# Changes to a minibinder against an anti-sigma factor antagonist

The target was an anti-sigma factor antagonist from Phycisphaerae, or possibly one domain of it.

Target sequence: MSEETSVIKISEDGDVKKVAFSQPNIIDETTIHQIGKDVLALIDGFERPKLLISFHGVQHMSSAALGVLITCHNRVRVKNGQLYLCDISKQIFEIFKITKLNKMFQIVDTTDVAMKSFK

Starting binder sequence: DNDERMFNIFQEFLKALIKLLYDGSEEDLEEFEKQLERMKDEVDKEDHEDLKEMYEAALEFVKKRKAQ

The predicted pose of the binder on its target:
């Protein structure tokens, strides 16, 4: 059963936790930090977490959102988990390339590809 | 605190990059170049390999944007 907040949707597929966004533009930094808290709590609830974050429909990504993603990456790694990102638009992917975050994150095209990548 | 300072520098760099990519004005480019100089100063001081890679990629992006 997925749980929906005003900004994110959390669902499960097997032992994989899936996070998707309900809105194309997440501008408010307080909301972004709350999203971070929610996703970190999700990560902390499992041993060796498997997390997929889908950016389907997301048109703008703020600097605060990228900071949250880095924090999530680090927390998943400390717990020997796996994190995949998918459905990233070309414009947003340019941000990842310039920041070299495309080397830090495991980025695939779609949810289906990501699901096949989890061990 | 060095971690907080690095986070702030990274956040300002990202903010300027995002604004340049979406709006693309000459003022946005000037602001992005300002943030690149700030990042260069930190790279030179602390030998942060991750920041160095970002700095070099950002310089290449600016070079390509200015090239014909």
């Amino acid at each position: 059963m997925s749980e929906e907040t005003s900004v994110i949707k959390i669902s499960e597929d097997g032992d994989v936790k899936k996070v998707a966004f309900s809105q194309p533009n997440i501008i408010d930094e307080t909301t972004i930090h709350q999203i971070g808290k929610d996703v970190l709590a999700l990560i902390d609830g499992f041993e060796r977490p498997k997390l997929l974050i889908s950016f389907h429909g997301v048109q703008h990504m703020s600097s605060a959102a990228l900071g949250v993603l880095i924090t999530c990456h680090n927390r998943v790694r400390v717990k020997n988990g796996q994190l995949y990102l998918c459905d990233i638009s070309k414009q947003i992917f340019e941000i990842f390339k310039i920041t070299k975050l495309n080397k830090m994150f495991q980025i695939v095209d779609t949810t289906d590809v990501a699901m096949k990548s989890f061990k | 605190d060095n971690d907080e300072r690095m986070f702030n520098i990274f956040q300002e760099f990202l903010k300027a990059l995002i604004k340049l990519l979406y709006d693309g004005s000459e003022e946005d480019l000037e602001e992005f170049e300002k943030q690149l100089e700030r990042m260069k100063d930190e790279v030179d001081k602390e030998d942060h390999e991750d920041l160095k890679e970002m700095y070099e990629a950002a310089l290449e992006f600016v070079k390509k944007r200015k090239a014909q």

All structures and binding effects reported here, however plausible, are computed predictions and were not measured.

## Design 1: Y22F

After Y22F, the predicted interface was about as stable as before. In the binder's first helix, Y22 had hydrogen-bonded to the backbone of target Q59 and rested against target H60 and Q91. Phenylalanine lost the bond but kept that packing and also reached target I95, suggesting that the hydroxyl was dispensable. The starting binder remained the incumbent.

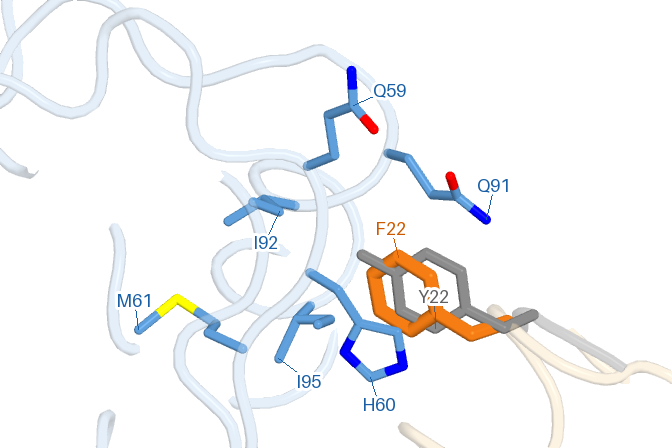
Y22F near target Q59, H60, Q91 and I95, with the old side chain in gray, the new one in orange and target residues in blue. Here and below, any dashes link polar atoms that lie close in one sampled model; the text counts only contacts that most of the models share.

## Design 2: L14K, K15L and L17I

Against the incumbent, the L14K, K15L and L17I variant lost on predicted affinity and was dropped. In the first helix, L14 had lain against target S63, L66 and T99, and L17 against target I95 and I98, while K15 only grazed target S63. The variant could not be placed reliably. A charge at the largely nonpolar site of L14 was a plausible cause, but the changes were not separated.

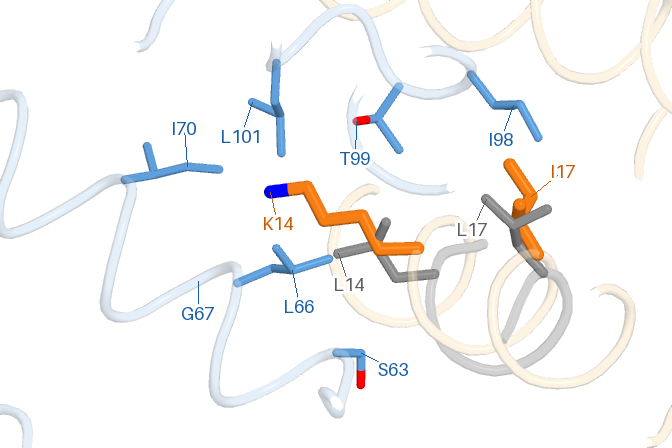
L14K and L17I near target S63, L66, I98 and T99, with the variant laid onto the earlier pose.

## Design 3: L21V

When L21V was tried, modelled binding rose, and the variant became the incumbent. Leucine had contacted target E94 and I95, whereas valine contacted target Q91 and I95 and retained the backbone hydrogen bond to Q91. Binder Y22 also gained packing with target I95, and binder F61 with target E94. The shorter side chain may have let these neighbours settle closer.

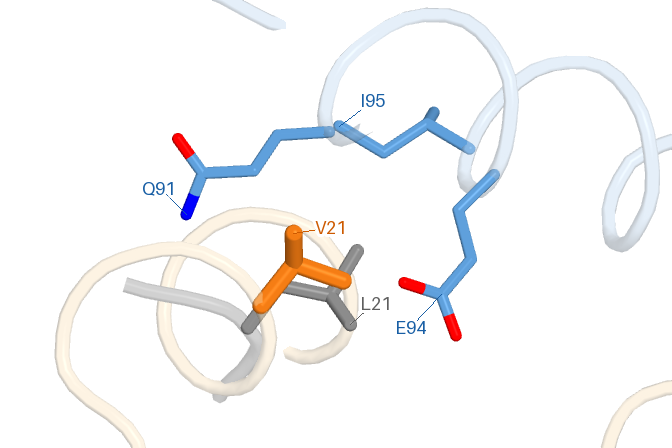
L21V beside target Q91, E94 and I95.

## Design 4: E53W

With E53W, the binder was predicted to hold the target less firmly. E53, in the third helix, had formed a salt bridge with target K103. Tryptophan leaned on target K100 instead, which apparently did not make up for the lost charge pair. Glutamate was retained.

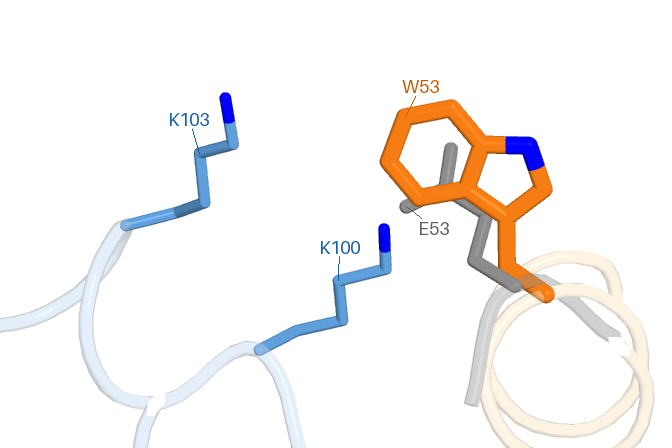
E53W beside target K100 and K103.

## Design 5: F61W

F61W appeared, in the prediction, to impair binding and was not kept. Phenylalanine in the third helix had contacted target E94 and I98, but tryptophan met only I98. The larger ring probably fitted less well against this target helix.

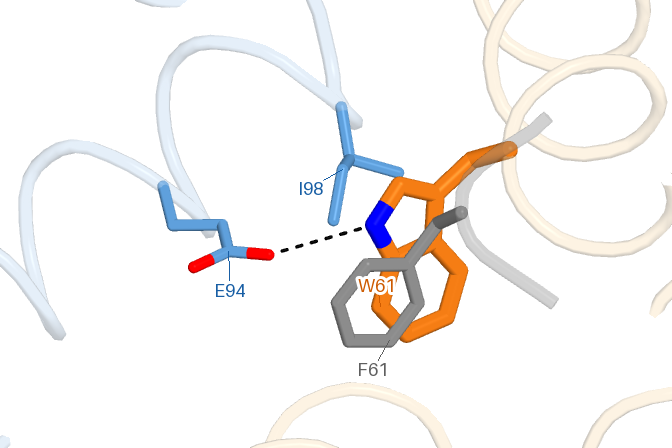
F61W beside target E94 and I98.

## Design 6: V21S

After V21S, the modelled interface was less stable, so valine stayed. Serine preserved the backbone hydrogen bond to target Q91 and the contact with target I95, but no longer packed against Q91, and binder F61 lost target E94. Together with L21V, this suggested that the position suited a compact side chain that still offered nonpolar surface.

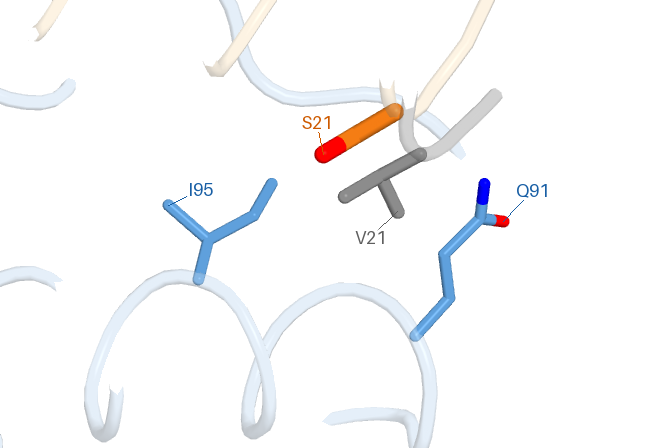
V21S beside target Q91 and I95.

## Design 7: I18Q

Against the incumbent, the I18Q variant roughly tied on predicted affinity and did not replace it. Isoleucine in the first helix had rested on target S62, S63 and I95. Glutamine stayed against both serines and hydrogen-bonded to the backbone of target M61 and S63. These gains may have been offset by the loss of the I95 contact and of the bond from binder Y22 to target Q59.

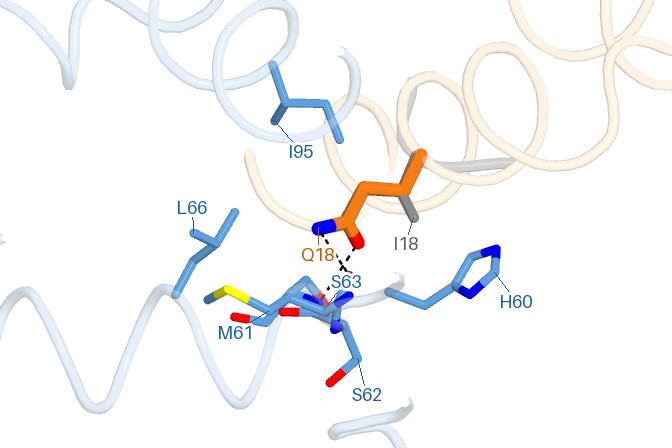
I18Q among target M61, S62, S63 and I95.

## Design 8: I18K

When I18K was tried, modelled binding dropped sharply, and the change was discarded. No dependable pose emerged to show what replaced the isoleucine contacts with target S62, S63 and I95. Since neutral glutamine was tolerated, the likely difficulty was accommodating a long, charged side chain at this site.

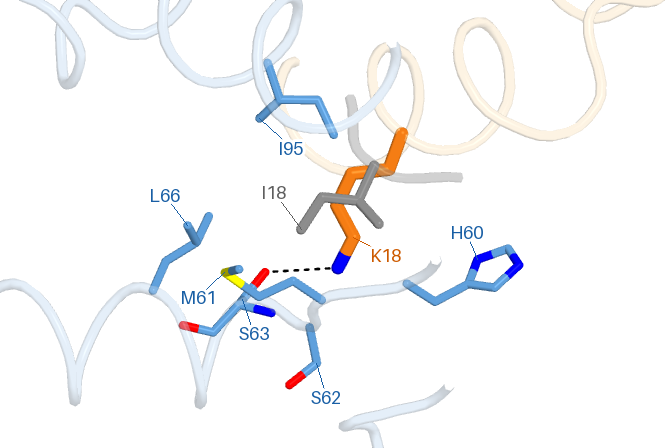
I18K among target M61, S62, S63 and I95.

## Design 9: Y22K

With Y22K, the binder was expected to hold the target less firmly, and tyrosine was retained. Y22 had spanned target Q59, H60, Q91 and I95 and bonded to the Q59 backbone, whereas lysine touched only H60. Because phenylalanine had also lacked that bond without penalty, the loss of the broad aromatic ring was the more likely explanation.

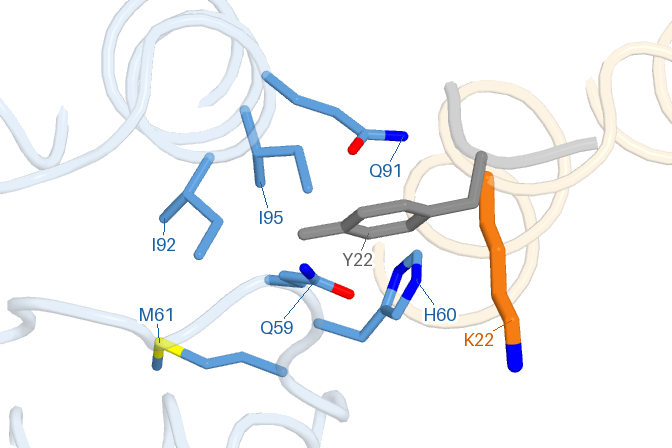
Y22K near target Q59, H60, Q91 and I95.

## Design 10: K15T, V21F and Y22S

K15T, V21F and Y22S together appeared to impair predicted binding severely and were rejected. Binder K15 had been marginal to the interface, but V21 and Y22 had both contacted target Q91 and I95. The variant's placement was uncertain. Crowding at position 21 and loss of the ring at position 22 were both possible causes.

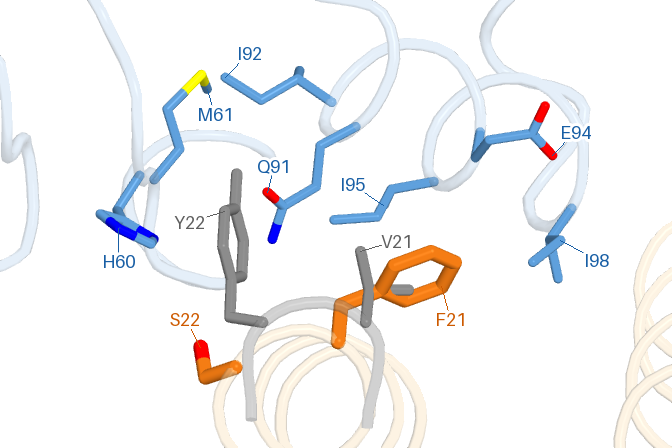
V21F and Y22S near target H60, Q91, E94 and I95.

## Design 11: F13I

After F13I, the predicted interface was far less stable, and the incumbent stood. F13, in the first helix, had only brushed target I98 and T99, and isoleucine made no lasting target contact. Binder L14 exchanged target S63 for T99 and binder A57 gained target K100, while binder I18 lost target S62 and binder V21 lost its packing with target Q91. These scattered shifts suggested that F13 helped position the binding face, perhaps by supporting the binder's own core.

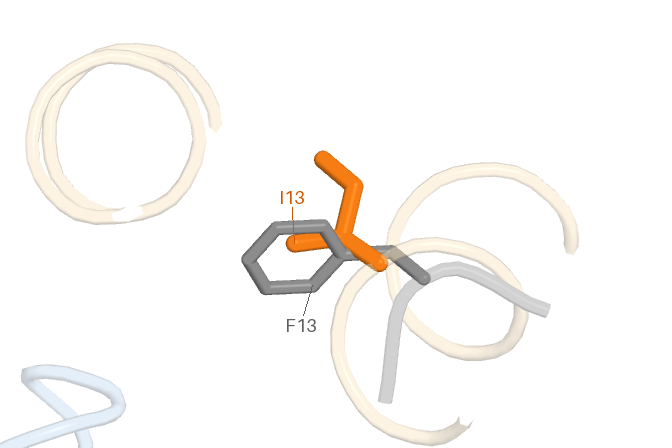
F13I with the old binder laid onto the new pose and no target residue close enough to be drawn.

## Design 12: Q11M

Against the incumbent, the Q11M variant won on predicted affinity and took its place. Q11, in the first helix, had made no persistent target contact. Methionine reached target S63, and neighbouring binder F10 gained target T99. The flexible, nonpolar side chain seemed to extend the packed surface along this helix.

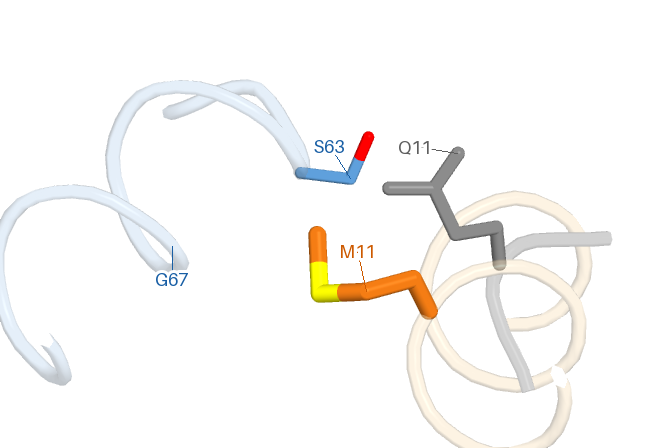
Q11M beside target S63 and G67.

## Design 13: M11W, Y22L and E53K

When M11W, Y22L and E53K were tried together, modelled binding fell steeply, and none was kept. The changes put a bulky ring where binder M11 had met target S63, removed the aromatic ring against target H60, Q91 and I95, and reversed the charge that had paired with target K103. Repulsion between the lysines was plausible, but no trustworthy pose was obtained and no single cause could be assigned.

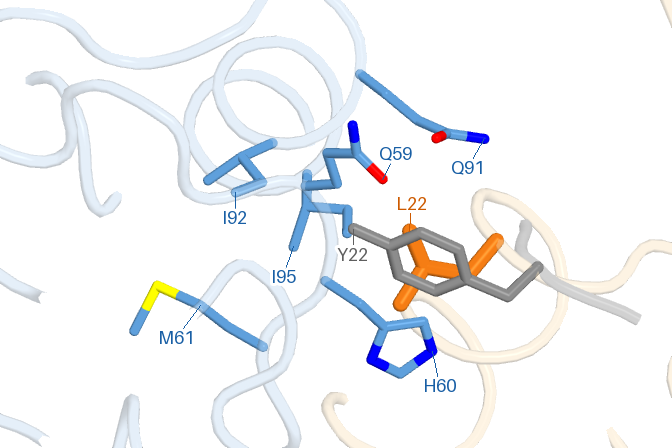
Y22L near target Q59, H60, Q91 and I95, with the variant laid onto the earlier pose.

## Design 14: Y22I, E53I and F61M

With Y22I, E53I and F61M, the binder was predicted to hold the target far less firmly, and the variant was set aside. It gave up the ring against target H60, Q91 and I95, the salt bridge to target K103, and the ring against target E94 and I98. Its binding geometry was unresolved, and any of these losses could have contributed.

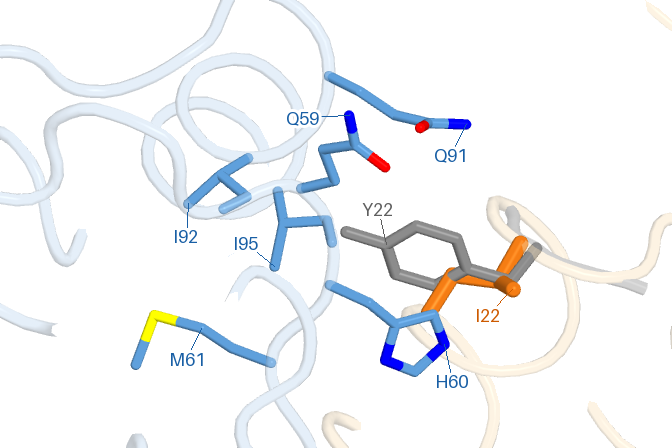
Y22I near target Q59, H60, Q91 and I95, with the variant laid onto the earlier pose.

## Design 15: Y22F, D44E and D47G

Y22F, D44E and D47G together appeared to impair computed binding severely, gave no reliable pose and were dropped. Y22F alone had been neutral in the starting binder, and neither binder D44 in the second helix nor D47 in the following loop had steadily touched the target. The contacts did not explain the result, though a disturbance of the binder's fold was conceivable.

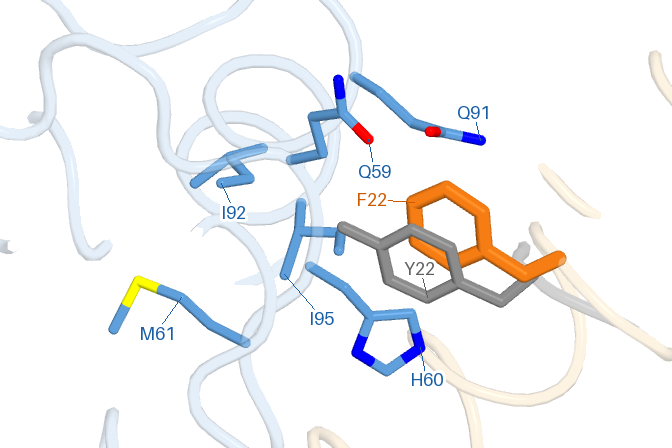
Y22F near target Q59, H60, Q91 and I95, with the variant laid onto the earlier pose.

## Design 16: Y22F

After Y22F alone, the modelled interface was about as stable as that of the incumbent, which was retained. The ring still met target H60, Q91 and I95, and only the hydrogen bond to target Q59 was lost. This implicated D44E, D47G or their combination with Y22F in the preceding result.

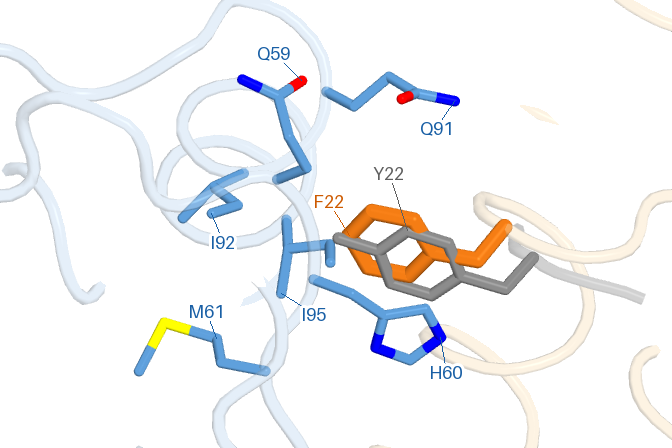
Y22F near target Q59, H60, Q91 and I95.

## Design 17: F7W, K15A and A57D

Against the incumbent, the F7W, K15A and A57D variant won on predicted affinity, and all three changes were carried forward. Early in the first helix, F7 had made no stable target contact, but tryptophan reached target G67 and I70, and binder M11 also gained G67. Lacking a side chain, that glycine plausibly left room for bulky partners. In the third helix, A57 had touched target I98, whereas aspartate lay against target K100 and formed a salt bridge with it. Binder A15, like the lysine before it, only skimmed target S63. The individual contributions were not isolated.

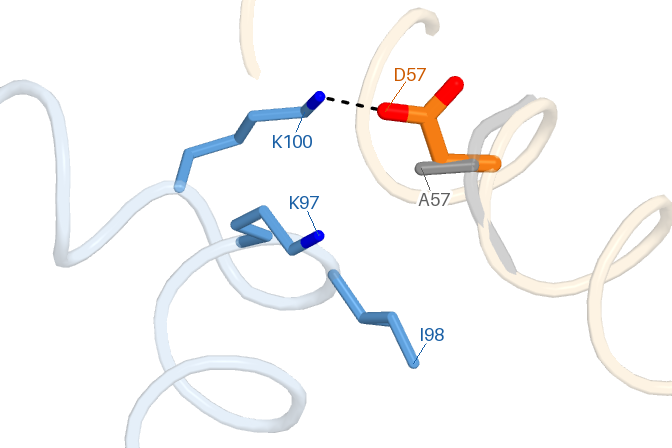
A57D near target K97, I98 and K100.

## Design 18: L14E

When L14E was tried, modelled binding dropped sharply, so leucine stayed. L14 had sat against target S63 and L66. The binder now adopted a different pose, with glutamate against target K100 and L101. The original site probably could not accept a buried charge, consistent with the earlier variant containing L14K.

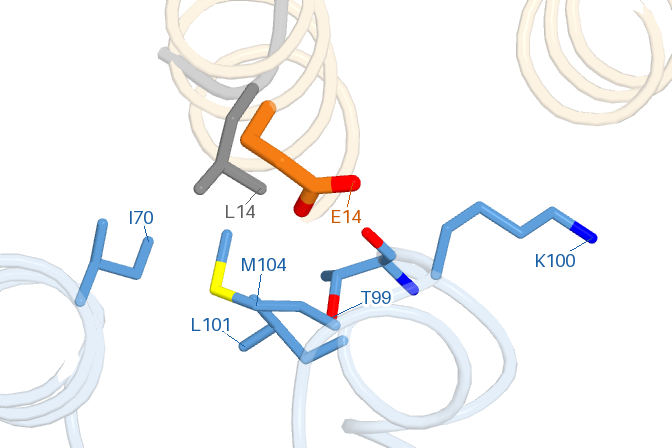
L14E near target T99, K100 and L101, with the old binder laid onto the new pose.

## Design 19: A58G

With A58G, the binder was predicted to hold the target more firmly, and the change was kept. Both alanine and glycine at this third-helix position made only glancing contact with target I98, but binder F13 and D57 now packed against that residue. Although glycine generally destabilizes helices, removing the methyl group may have allowed a closer fit around I98.

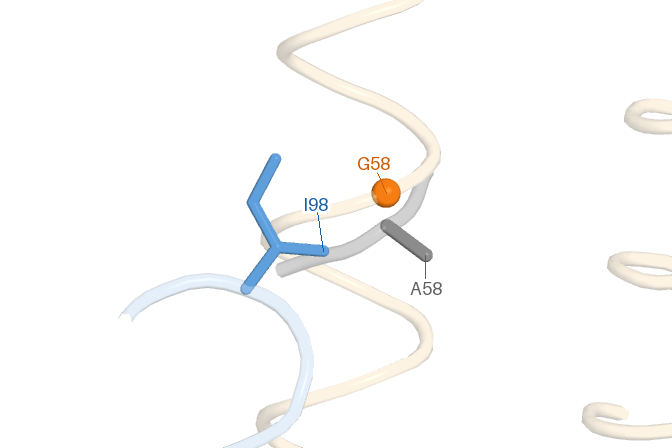
A58G beside target I98.

## The final binder and the target's preferences

Design 19 was the best overall. It carried F7W, Q11M, K15A, L21V, A57D and A58G, had a confidently modelled interface, and was predicted to bind far better than the starting binder.

Final binder sequence: DNDERMWNIFMEFLAALIKLVYDGSEEDLEEFEKQLERMKDEVDKEDHEDLKEMYEDGLEFVKKRKAQ

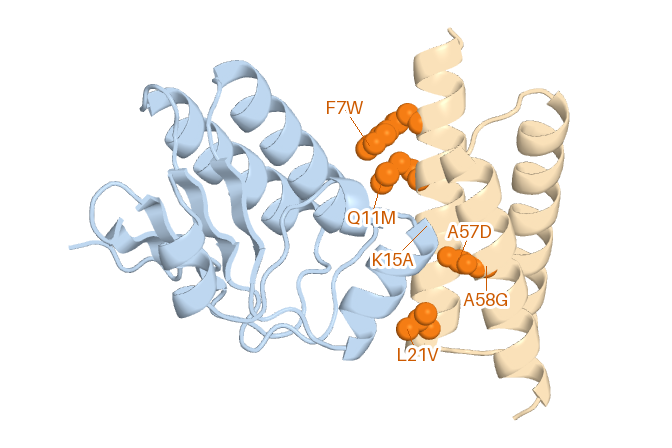
The final complex, with the target in pale blue, the binder in pale orange and side chains differing from the start as orange spheres.

The predictions favored a mostly nonpolar first helix. Binder W7, F10 and M11 together covered target S63, G67, I70, T99 and L101, while binder L14, L17 and I18 covered target S62, S63, L66, I95 and I98. Position 18 also accepted a neutral amide that bonded to the target backbone. Position 13 favored phenylalanine over isoleucine, and position 21 favored valine over leucine or serine. Position 22 favored an aromatic ring against target H60, Q91 and I95, with or without a hydroxyl.

On the third helix, the favored design paired acidic side chains with target lysines: binder D50 and E53 with K103, and binder D57 with K100. Binder M54 met target T99, glycine was preferred to alanine at position 58, and binder F61 lay against target E94 and I98.

The predictions argued against charged residues at binder positions 14 and 18, lysine at 22, tryptophan at 53 or 61, and assuming that a residue with little target contact could be changed freely.